The target is a nucleotide-diphospho-sugar transferase domain-containing protein from the Meloidogyne incognita group of root-knot nematodes; the sequence used may be just one domain of it. The site centres on a strand, flanked by helical segments and loops, with many hydrophobic side chains and some acidic ones.

Target sequence: MFRRHCVVVEWMSQHSEFEWILFIDGDMAVVNPNHSLFEYINGERIIFIDRIFNNEIMAGSYLVKNTIYGRNFLNDWANYFYKLPKSFHGTDNGAIHGLFMEKFSSQEHRNKCQHLWEISKNFGDLEIFTVCVRHFIEKQMVNRTFDEGKVRVLPKAAGWVRDGGHTETKFSTKDFMFHGWKAS

Starting nanobody: QVQLVETGGGLVQTGGSLRLSCKASGRTSSISVMGWFRQAPGKERDFVAKIKWKDGTTTYADSVKGRFTISRDNASNMVYLLMNNLKPEDTAVYYCAASVPSPAGRGILGFPMYWGQGTQVTVSS

A model of the two together, with the target as the first chain:
């Protein structure tokens, strides 16, 4: 299983006093503590962000409500480890796209994208799989949401993460979190 | 350390109006966002409206846009929900909610929301 997502589920189970959880990859940090993540929450159970520089749903940070739905979503993602193709699969960054196809698209559409994933040899091929996934799942979206509003994917630059290392943009006091930092 | 008390619920006819009030007390200087959620019988608690405490920016659920208005009075630590053109599907327990700034850090960060006890709104046909 993908360890980082199953660790989040275990943490959520041990900390029922926290209704919402922010997961943050090790190369990101909260840099504006005067900001509330409630600004992004409108009744969802889990919230993702589109990455600025490619077509990926960001695997490195998300908001999750500490409910059965939220924990099940993360468990399904963590267990997607056992469904990875033997190709250049992208680990949990690839798997989140496979999971979205499984949950929010038809088997017919999933089969079309699955082939591209199974023959992937590099990041360029993986991007083709990702674009295929985005093409089909975006037809199922209502106001950037899936599953009757329970799952939201915030559009590029509308989330809490800024990809400063990829954009050469300057850090701003309006940025909630800065991606691309290292703890050294 | 933040207490929220809702008032203003009741019975109202379809097409009618109601104003809910929520008073915040305790460590209110840490509040950054306040809002309203509702829970109909047999359903999960749903978002209704929120307001950023310092600049007044508002956000509404699609189902209430144009009918409901959230507002605040910082001097009295009050937030209000004016509900116009009420429909039977608006029948629910309405909860006031407040949040504080997220903690600094990385990894897994939990943050709480503070809730009131709720006030019943019933819209009759």
């Amino acid at each position: 299983m993908f360890r980082r997502h199953c660790v989040v589920v275990e943490w959520m189970s041990q900390h029922s006093e926290f209704e919402w959880i922010l997961f943050i990859d090790g190369d990101m940090a909260v840099v504006n503590p005067n900001h509330s993540l409630f600004e992004y929450i409108n009744g969802e159970r889990i919230i993702f962000i589109d990455r600025i520089f490619n077509n990926e749903i960001m695997a490195g940070s998300y908001l999750v409500k500490n409910t059965i739905y939220g924990r099940n979503f993360l468990n399904d993602w963590a267990n997607y480890f056992y469904k990875l193709p033997k190709s250049f699969h992208g680990t949990d960054n690839g798997a989140i796209h496979g999971l979205f196809m499984e949950k929010f698209s038809s088997q017919e559409h999933r089969n079309k994208c699955q082939h591209l994933w199974e023959i992937s040899k590099n990041f360029g091929d993986l991007e083709i799989f990702t674009v295929c996934v985005r093409h089909f799942i975006e037809k199922q979206m209502v106001n950037r949401t899936f599953d009757e509003g329970k799952v939201r994917v915030l559009p590029k630059a509308a989330g809490w993460v800024r990809d400063g290392g990829h954009t050469e943009t300057k850090f701003s006091t309006k940025d909630f979190m800065f991606h691309g930092w290292k703890a050294s | 350390q933040v207490q929220l008390v809702e008032t203003g619920g009741g019975l109202v006819q379809t097409g009618g109006s109601l104003r809910l009030s929520c008073k915040a007390s305790g460590r209110t200087s840490s509040i950054s966002v306040m809002g309203w959620f509702r829970q109909a019988p047999g359903k999960e608690r749903d978002f209704v409206a929120k307001i950023k405490w310092k600049d007044g920016t508002t956000t509404y659920a699609d189902s209430v846009k144009g009918r409901f208005t959230i507002s605040r009075d910082n001097a009295s630590n009050m937030v209000y929900l004016l509900m116009n053109n009420l429909k039977p599907e608006d029948t629910a327990v309405y909860y006031c909610a407040a949040s504080v700034p997220s903690p600094a850090g990385r990894g897994i960060l939990g943050f709480p929301m503070y809730w009131g006890q709720g006030t019943q709104v019933t819209v009759s046909s």

Numbering runs sequentially along each chain, without an antibody scheme. The nanobody's CDR3 loop lies along the target's strand from Trp20 to Ile24, while CDR1, CDR2 and framework residues gather around the target's Phe38 and Glu39. Every structure and binding effect described here is computed, not measured. Each mutant is built on the incumbent, the best design so far, and compared with it. Substitutions are always in the nanobody, and the partners they touch belong to the target.

The first mutant is Val100→Ile/Ser102→Gly. The backbone of Val100 hydrogen-bonds to the target's Ser36, while Ser102 bonds to the backbones of His35 and Leu37 and rests against Leu37 and Phe176. The result is a predicted loss, and the complex cannot be modelled with confidence. Glycine may loosen the loop by removing serine's hydroxyl and adding flexibility, but the two substitutions cannot be separated.

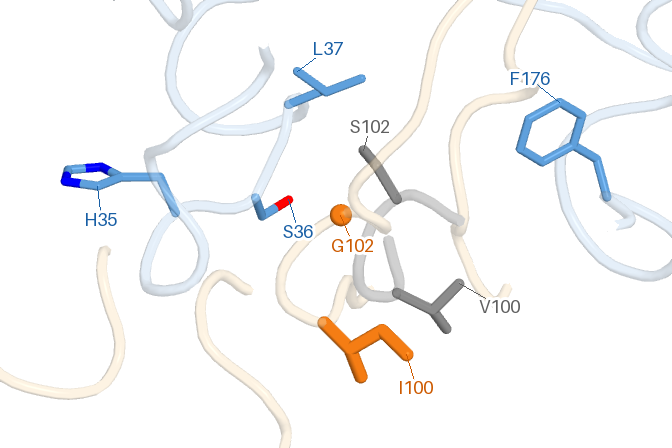
Val100→Ile/Ser102→Gly near the target's His35, Ser36, Leu37 and Phe176, with old side chains gray, new ones orange and target residues blue. Each close-up shows one of several predicted models, with close polar atoms joined by dashes; the description keeps to bonds found in a majority of the models.

In Gly107→Ser/Ile108→Ser, the glycine pairs backbone to backbone with the target's Ile24, and the isoleucine sits against Val7, Val8 and Trp11. This mutant is expected to be a far weaker binder. No reliable pose emerges. A small polar serine would cover that hydrophobic helix face poorly, though adding a side chain at 107 could also strain the strand pairing.

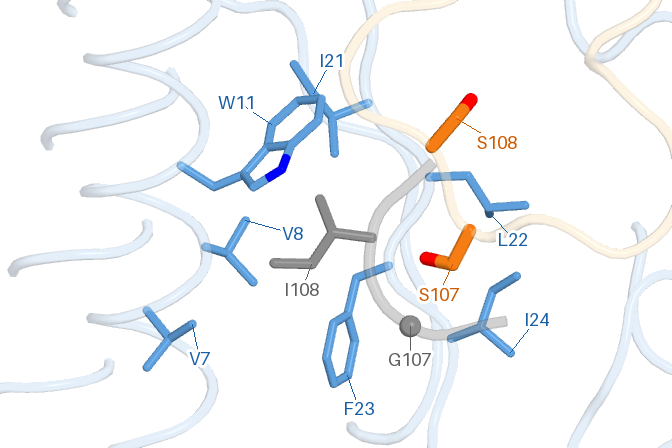
Gly107→Ser/Ile108→Ser, overlaid on the incumbent's pose beside the target's Val7, Val8, Trp11 and Ile24.

Arg106→Lys exchanges one positive residue for another where arginine hydrogen-bonds to the backbone of the target's Gly26. Predicted binding is essentially unchanged, and the incumbent stays. Lysine only grazes Ile24, Gly26 and Met28, while the nanobody's Asp46 gains a salt bridge with Arg45. The arginine's bond seems dispensable, or is offset by gains elsewhere.

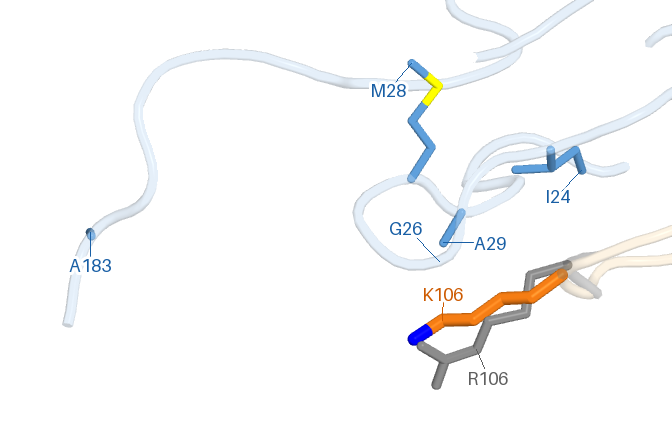
Arg106→Lys near the target's Ile24, Gly26 and Met28.

Ser32→Asp/Ser99→Asp introduces two negative charges. Ser32 scarcely reaches the target's Ser36, whereas Ser99 hydrogen-bonds to it and touches Phe38. A weaker binder is expected, and its placement is uncertain. A carboxylate is costly to bury beside an aromatic ring, and the target's Glu39 might repel it, but either aspartate could be responsible.

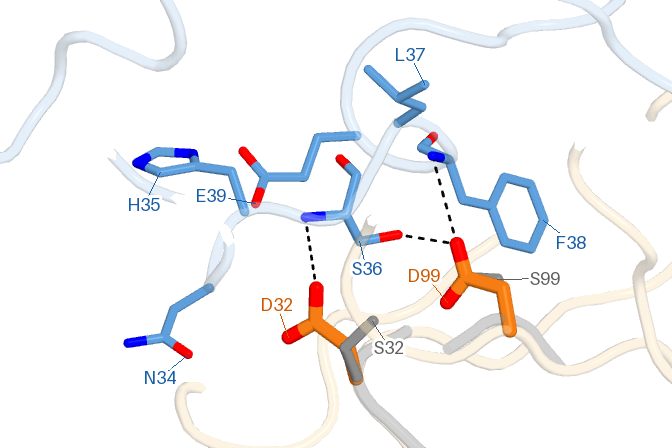
Ser32→Asp/Ser99→Asp near the target's Ser36, Phe38 and Glu39.

Pro101→Ile replaces a proline that leans on the target's Asn34. The predicted loss is large, with no dependable model of the complex. Proline restricts its own backbone, so its value here may lie in shaping CDR3 more than in that contact.

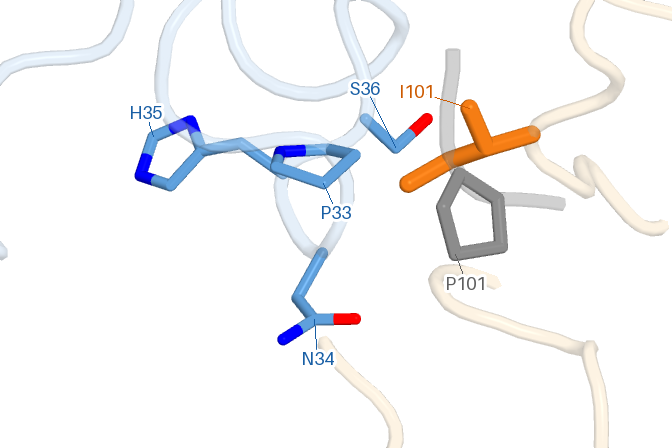
Pro101→Ile, overlaid on the incumbent's pose beside the target's Pro33, Asn34 and His35.

Gly105→Trp puts the largest side chain where glycine makes a backbone hydrogen bond with the target's Val30. The mutant is expected to bind much more weakly, and it finds no convincing pose. The loop may need glycine's small size, or backbone angles that other residues adopt with difficulty.

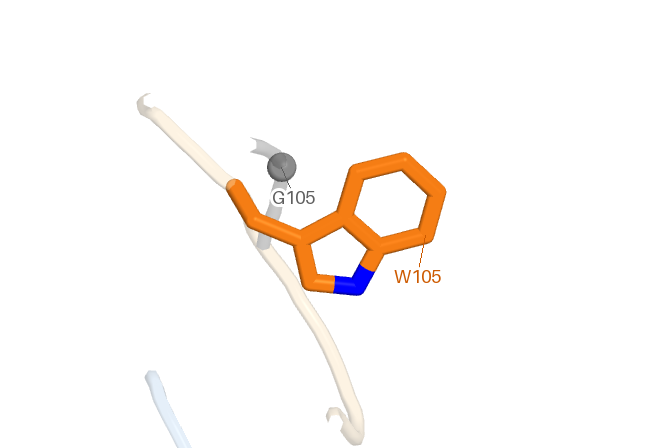
Gly105→Trp, with no target residue close enough to be drawn.

Leu109→Ile/Met113→Ile changes two hydrophobic residues. Leu109 pairs with the backbone of the target's Leu22 and touches Leu22 and Ile24, while Met113 lies against Phe38. This is a predicted gain, and the mutant becomes the incumbent, carrying both isoleucines forward. Ile109 keeps the Leu22 contacts but not Ile24, and Ile113 still meets Phe38. Elsewhere, the nanobody's Phe111 picks up Ile21 and its Lys50 stops pressing against Phe38. The contacts hardly explain the gain. Isoleucine branches close to the backbone and favors extended conformations, so it may steady the loop, though neither substitution can be credited alone.

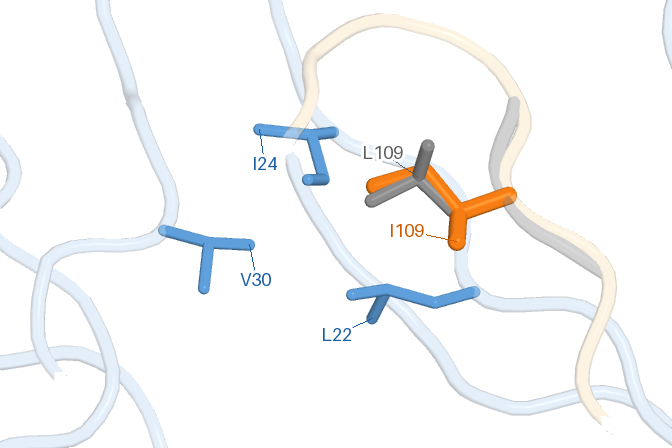
Leu109→Ile beside the target's Leu22, Ile24 and Val30.

Pro103→Arg alters a residue that only brushes the target's Val30. A large loss is predicted. Arginine finds no lasting partner, the nanobody shifts, and its Glu44 loses a salt bridge with the target's Arg45. As at 101, the proline probably helps set the shape of the loop.

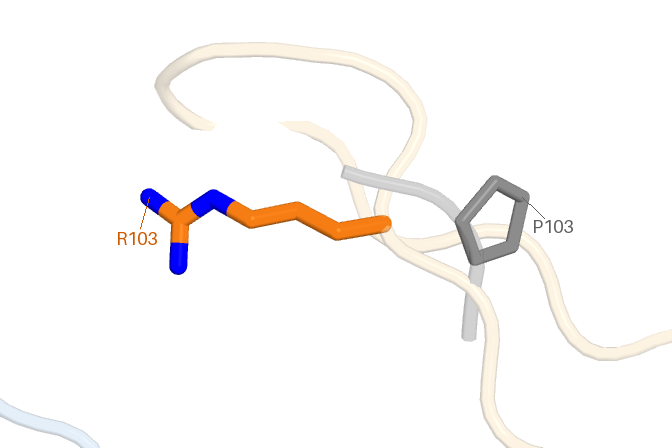
Pro103→Arg, with the incumbent overlaid on the mutant's pose and no target residue close enough to be drawn.

Ser102→Val revisits the serine that bonds to the backbones of the target's His35 and Leu37 and touches Leu37 and Phe176. This mutant is expected to be a weaker binder. Valine retains only the nonpolar contact with Leu37, and the nanobody's Val100 loses its bond to Ser36. Both replacements tried at 102 lack a hydroxyl, which suggests that serine's hydrogen bonding helps anchor the loop in this pose.

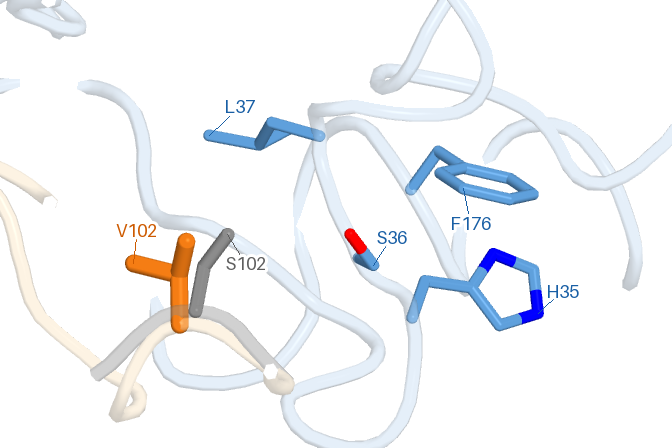
Ser102→Val near the target's His35, Leu37 and Phe176.

Ile109→Leu/Gly110→Leu restores the original residue opposite the target's Leu22 and enlarges a glycine lying loosely by Trp11, Phe18, Trp20 and Ile21. The outcome is a large predicted loss. Leu109 keeps the Leu22 contacts and Leu110 reaches Trp11 and Phe18, but the pose moves and the nanobody's Phe111 loses its backbone bond with Trp20. Since leucine at 109 was accommodated in the starting design, crowding at 110 is the likelier cause, though the reversion may contribute.

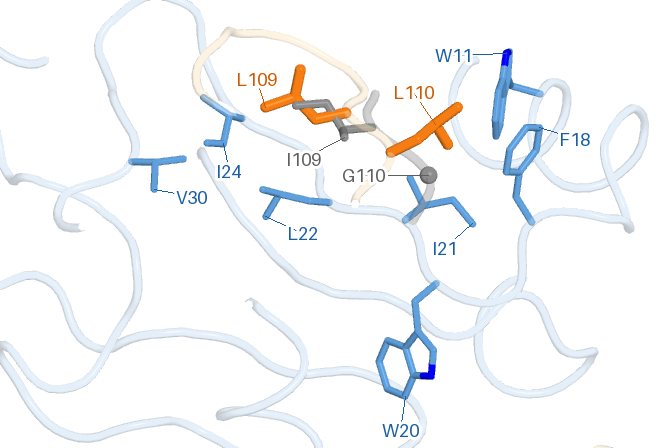
Ile109→Leu/Gly110→Leu among the target's Trp11, Phe18, Trp20, Ile21 and Leu22.

Gly105→Phe acts on a glycine that, in this incumbent, just skims the target's Ile24, Ala29 and Val30. Much weaker binding is expected. The ring settles against Trp11 in a shifted pose, and the nanobody's Lys50 trades its bonds to the backbones of Phe38 and Glu39 for other contacts. Both aromatics tried at 105 fare badly, consistent with a loop that cannot take bulk here.

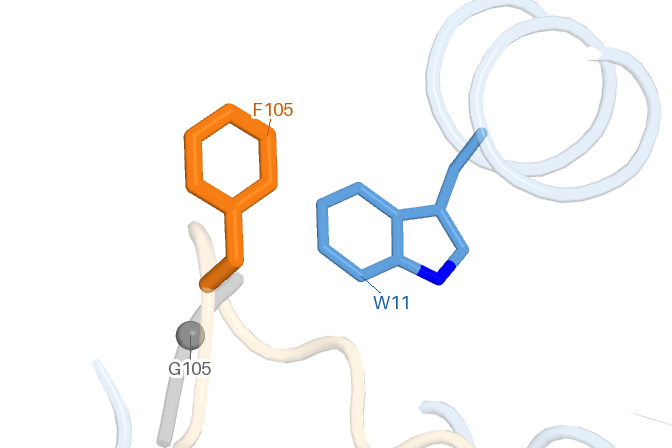
Gly105→Phe beside the target's Trp11, with the incumbent overlaid on the mutant's pose.

Pro112→Arg replaces a proline in faint contact with the target's Phe18. The mutant is expected to be a far stronger binder and takes over as incumbent, keeping both isoleucines. Arginine lies against Glu17 and Phe18, and the pose shifts. The nanobody's Val33, Phe37 and Phe47 gain contacts with the target's Ser36, Ile41 and Phe38, respectively, while Lys50 gives up its bonds to the backbones of Phe38 and Glu39. Arginine's long chain suits an aromatic neighbour and its charge suits an acidic one, although no salt bridge with Glu17 is seen. Removing proline may also free the strand to settle differently, as the adjacent Phe111 now pairs with Glu19 as well as Trp20.

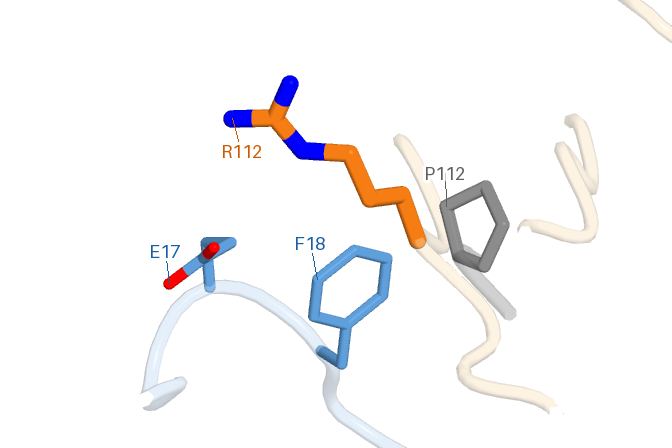
Pro112→Arg beside the target's Glu17 and Phe18.

In Ile108→Leu/Phe111→Lys, the isoleucine contacts the target's Val8 and Trp11. The phenylalanine, besides its backbone pairing, nestles against Trp20 and Leu37. The predicted loss is large, and no trustworthy pose results. Placing a charge among hydrophobic residues at 111 looks the more disruptive change, but the leucine is not tested alone.

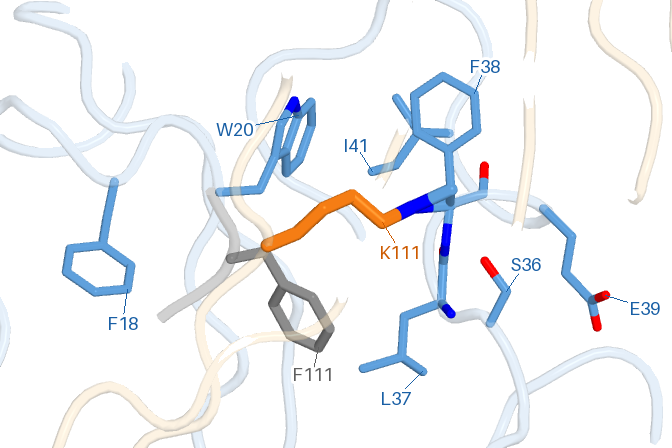
Phe111→Lys near the target's Phe18, Trp20 and Leu37.

Arg106→Tyr/Gly107→Asn changes an arginine now resting on the target's Val7 and the glycine paired with Ile24. This mutant is expected to be a weaker binder. Tyrosine makes no consistent contact, while asparagine preserves the pairing, adds a bond to the Ile24 backbone and touches Phe23. Those additions may not repay losing the Val7 contact or glycine's flexibility; the contacts leave the cause open.

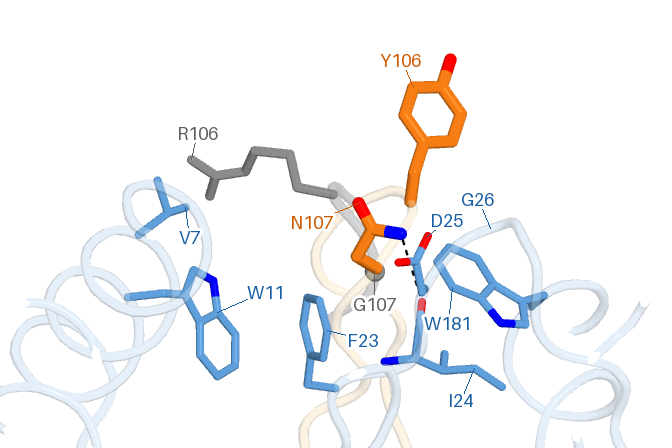
Arg106→Tyr/Gly107→Asn near the target's Val7, Phe23 and Ile24.

Arg106→Lys/Phe111→Trp makes two conservative changes, at the arginine touching the target's Val7 and the phenylalanine against Trp20 and Leu37. Predicted binding falls sharply. Lysine only grazes Val7 and Phe23. Tryptophan keeps the backbone bonds and Leu37, but contacts Leu22 in place of Trp20. The larger ring is the main suspect, since lysine at 106 was neutral earlier, although that was in a different pose.

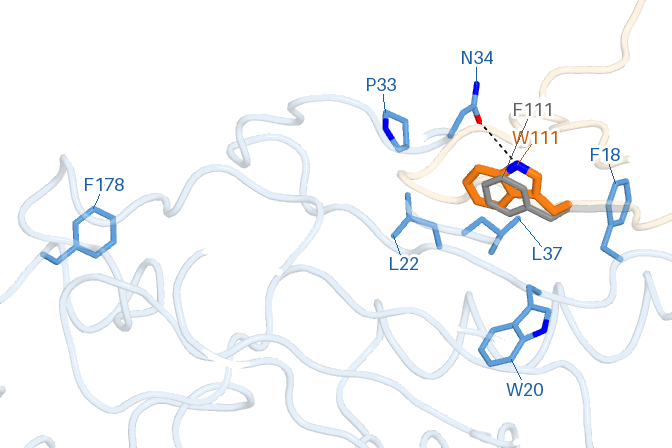
Phe111→Trp among the target's Trp20, Leu22 and Leu37.

Ala104→Ile enlarges a small residue that sits against the target's Trp11. The result is a predicted loss. Isoleucine touches both Trp11 and Phe18, and the nanobody's Arg112 gains a salt bridge with Glu17, but Ile108 loses Trp11 and Arg106 loses Val7. The added bulk seems to displace its neighbours from the helix.

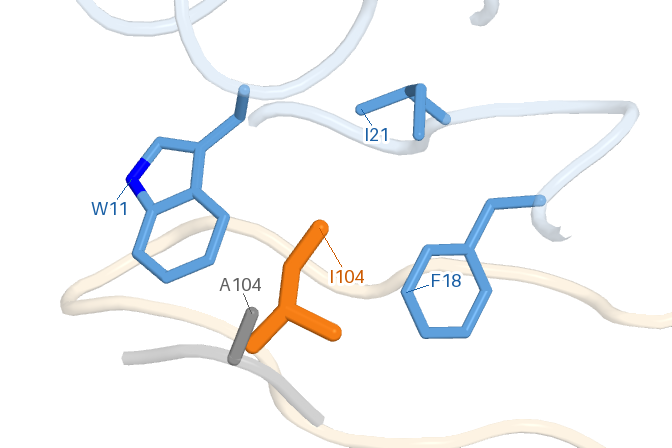
Ala104→Ile beside the target's Trp11, Phe18 and Ile21.

Phe111→Leu changes only the residue that pairs with the target's Glu19 and Trp20 and lies against Trp20 and Leu37. A far weaker binder is expected. Leucine keeps all of these partners, so the contacts do not explain the loss. Together with the lysine and tryptophan mutants, it suggests that the size and flat shape of a phenyl ring matter here, beyond simple hydrophobicity.

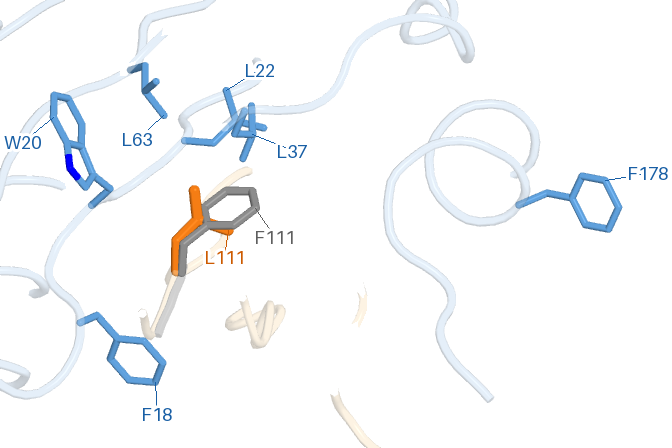
Phe111→Leu among the target's Trp20, Leu22 and Leu37.

The best design overall carries Leu109→Ile/Pro112→Arg/Met113→Ile. It is expected to be a far stronger binder than the starting nanobody, and its interface is modelled with confidence.

Final nanobody: QVQLVETGGGLVQTGGSLRLSCKASGRTSSISVMGWFRQAPGKERDFVAKIKWKDGTTTYADSVKGRFTISRDNASNMVYLLMNNLKPEDTAVYYCAASVPSPAGRGIIGFRIYWGQGTQVTVSS

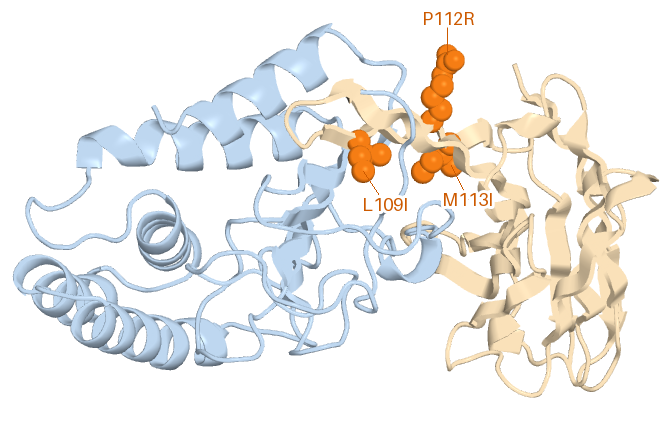
The whole final complex, with the target pale blue, the nanobody pale orange and the side chains that differ from the start as orange spheres.

For this target, the predictions favor a CDR3 that runs alongside the strand, with the nanobody's Gly107, Ile109 and Phe111 making backbone bonds to the target's Ile24, Leu22, Trp20 and Glu19. They favor phenylalanine specifically at 111, against Trp20 and Leu37, and arginine over proline at 112, beside Glu17 and Phe18. Isoleucines at 109 and 113 are favored as a pair. A hydrophobic Ile108 and a small Ala104 cover the helix around Trp11, while the nanobody's Val33, Phe37, Phe47 and Ile113 surround the target's Phe38 and its Lys50 forms a salt bridge with Glu39.

The predictions also favor keeping Pro101, Ser102 and Pro103, and glycines at 105, 107 and 110, although 107 and 110 were changed only alongside other residues. They argue against bulk at 104 and 105 and, on evidence from double mutants, against serine at 108, lysine at 111 and aspartates at 32 and 99. An extra contact appears to be worth little here if it disturbs the way the loop lies along the strand.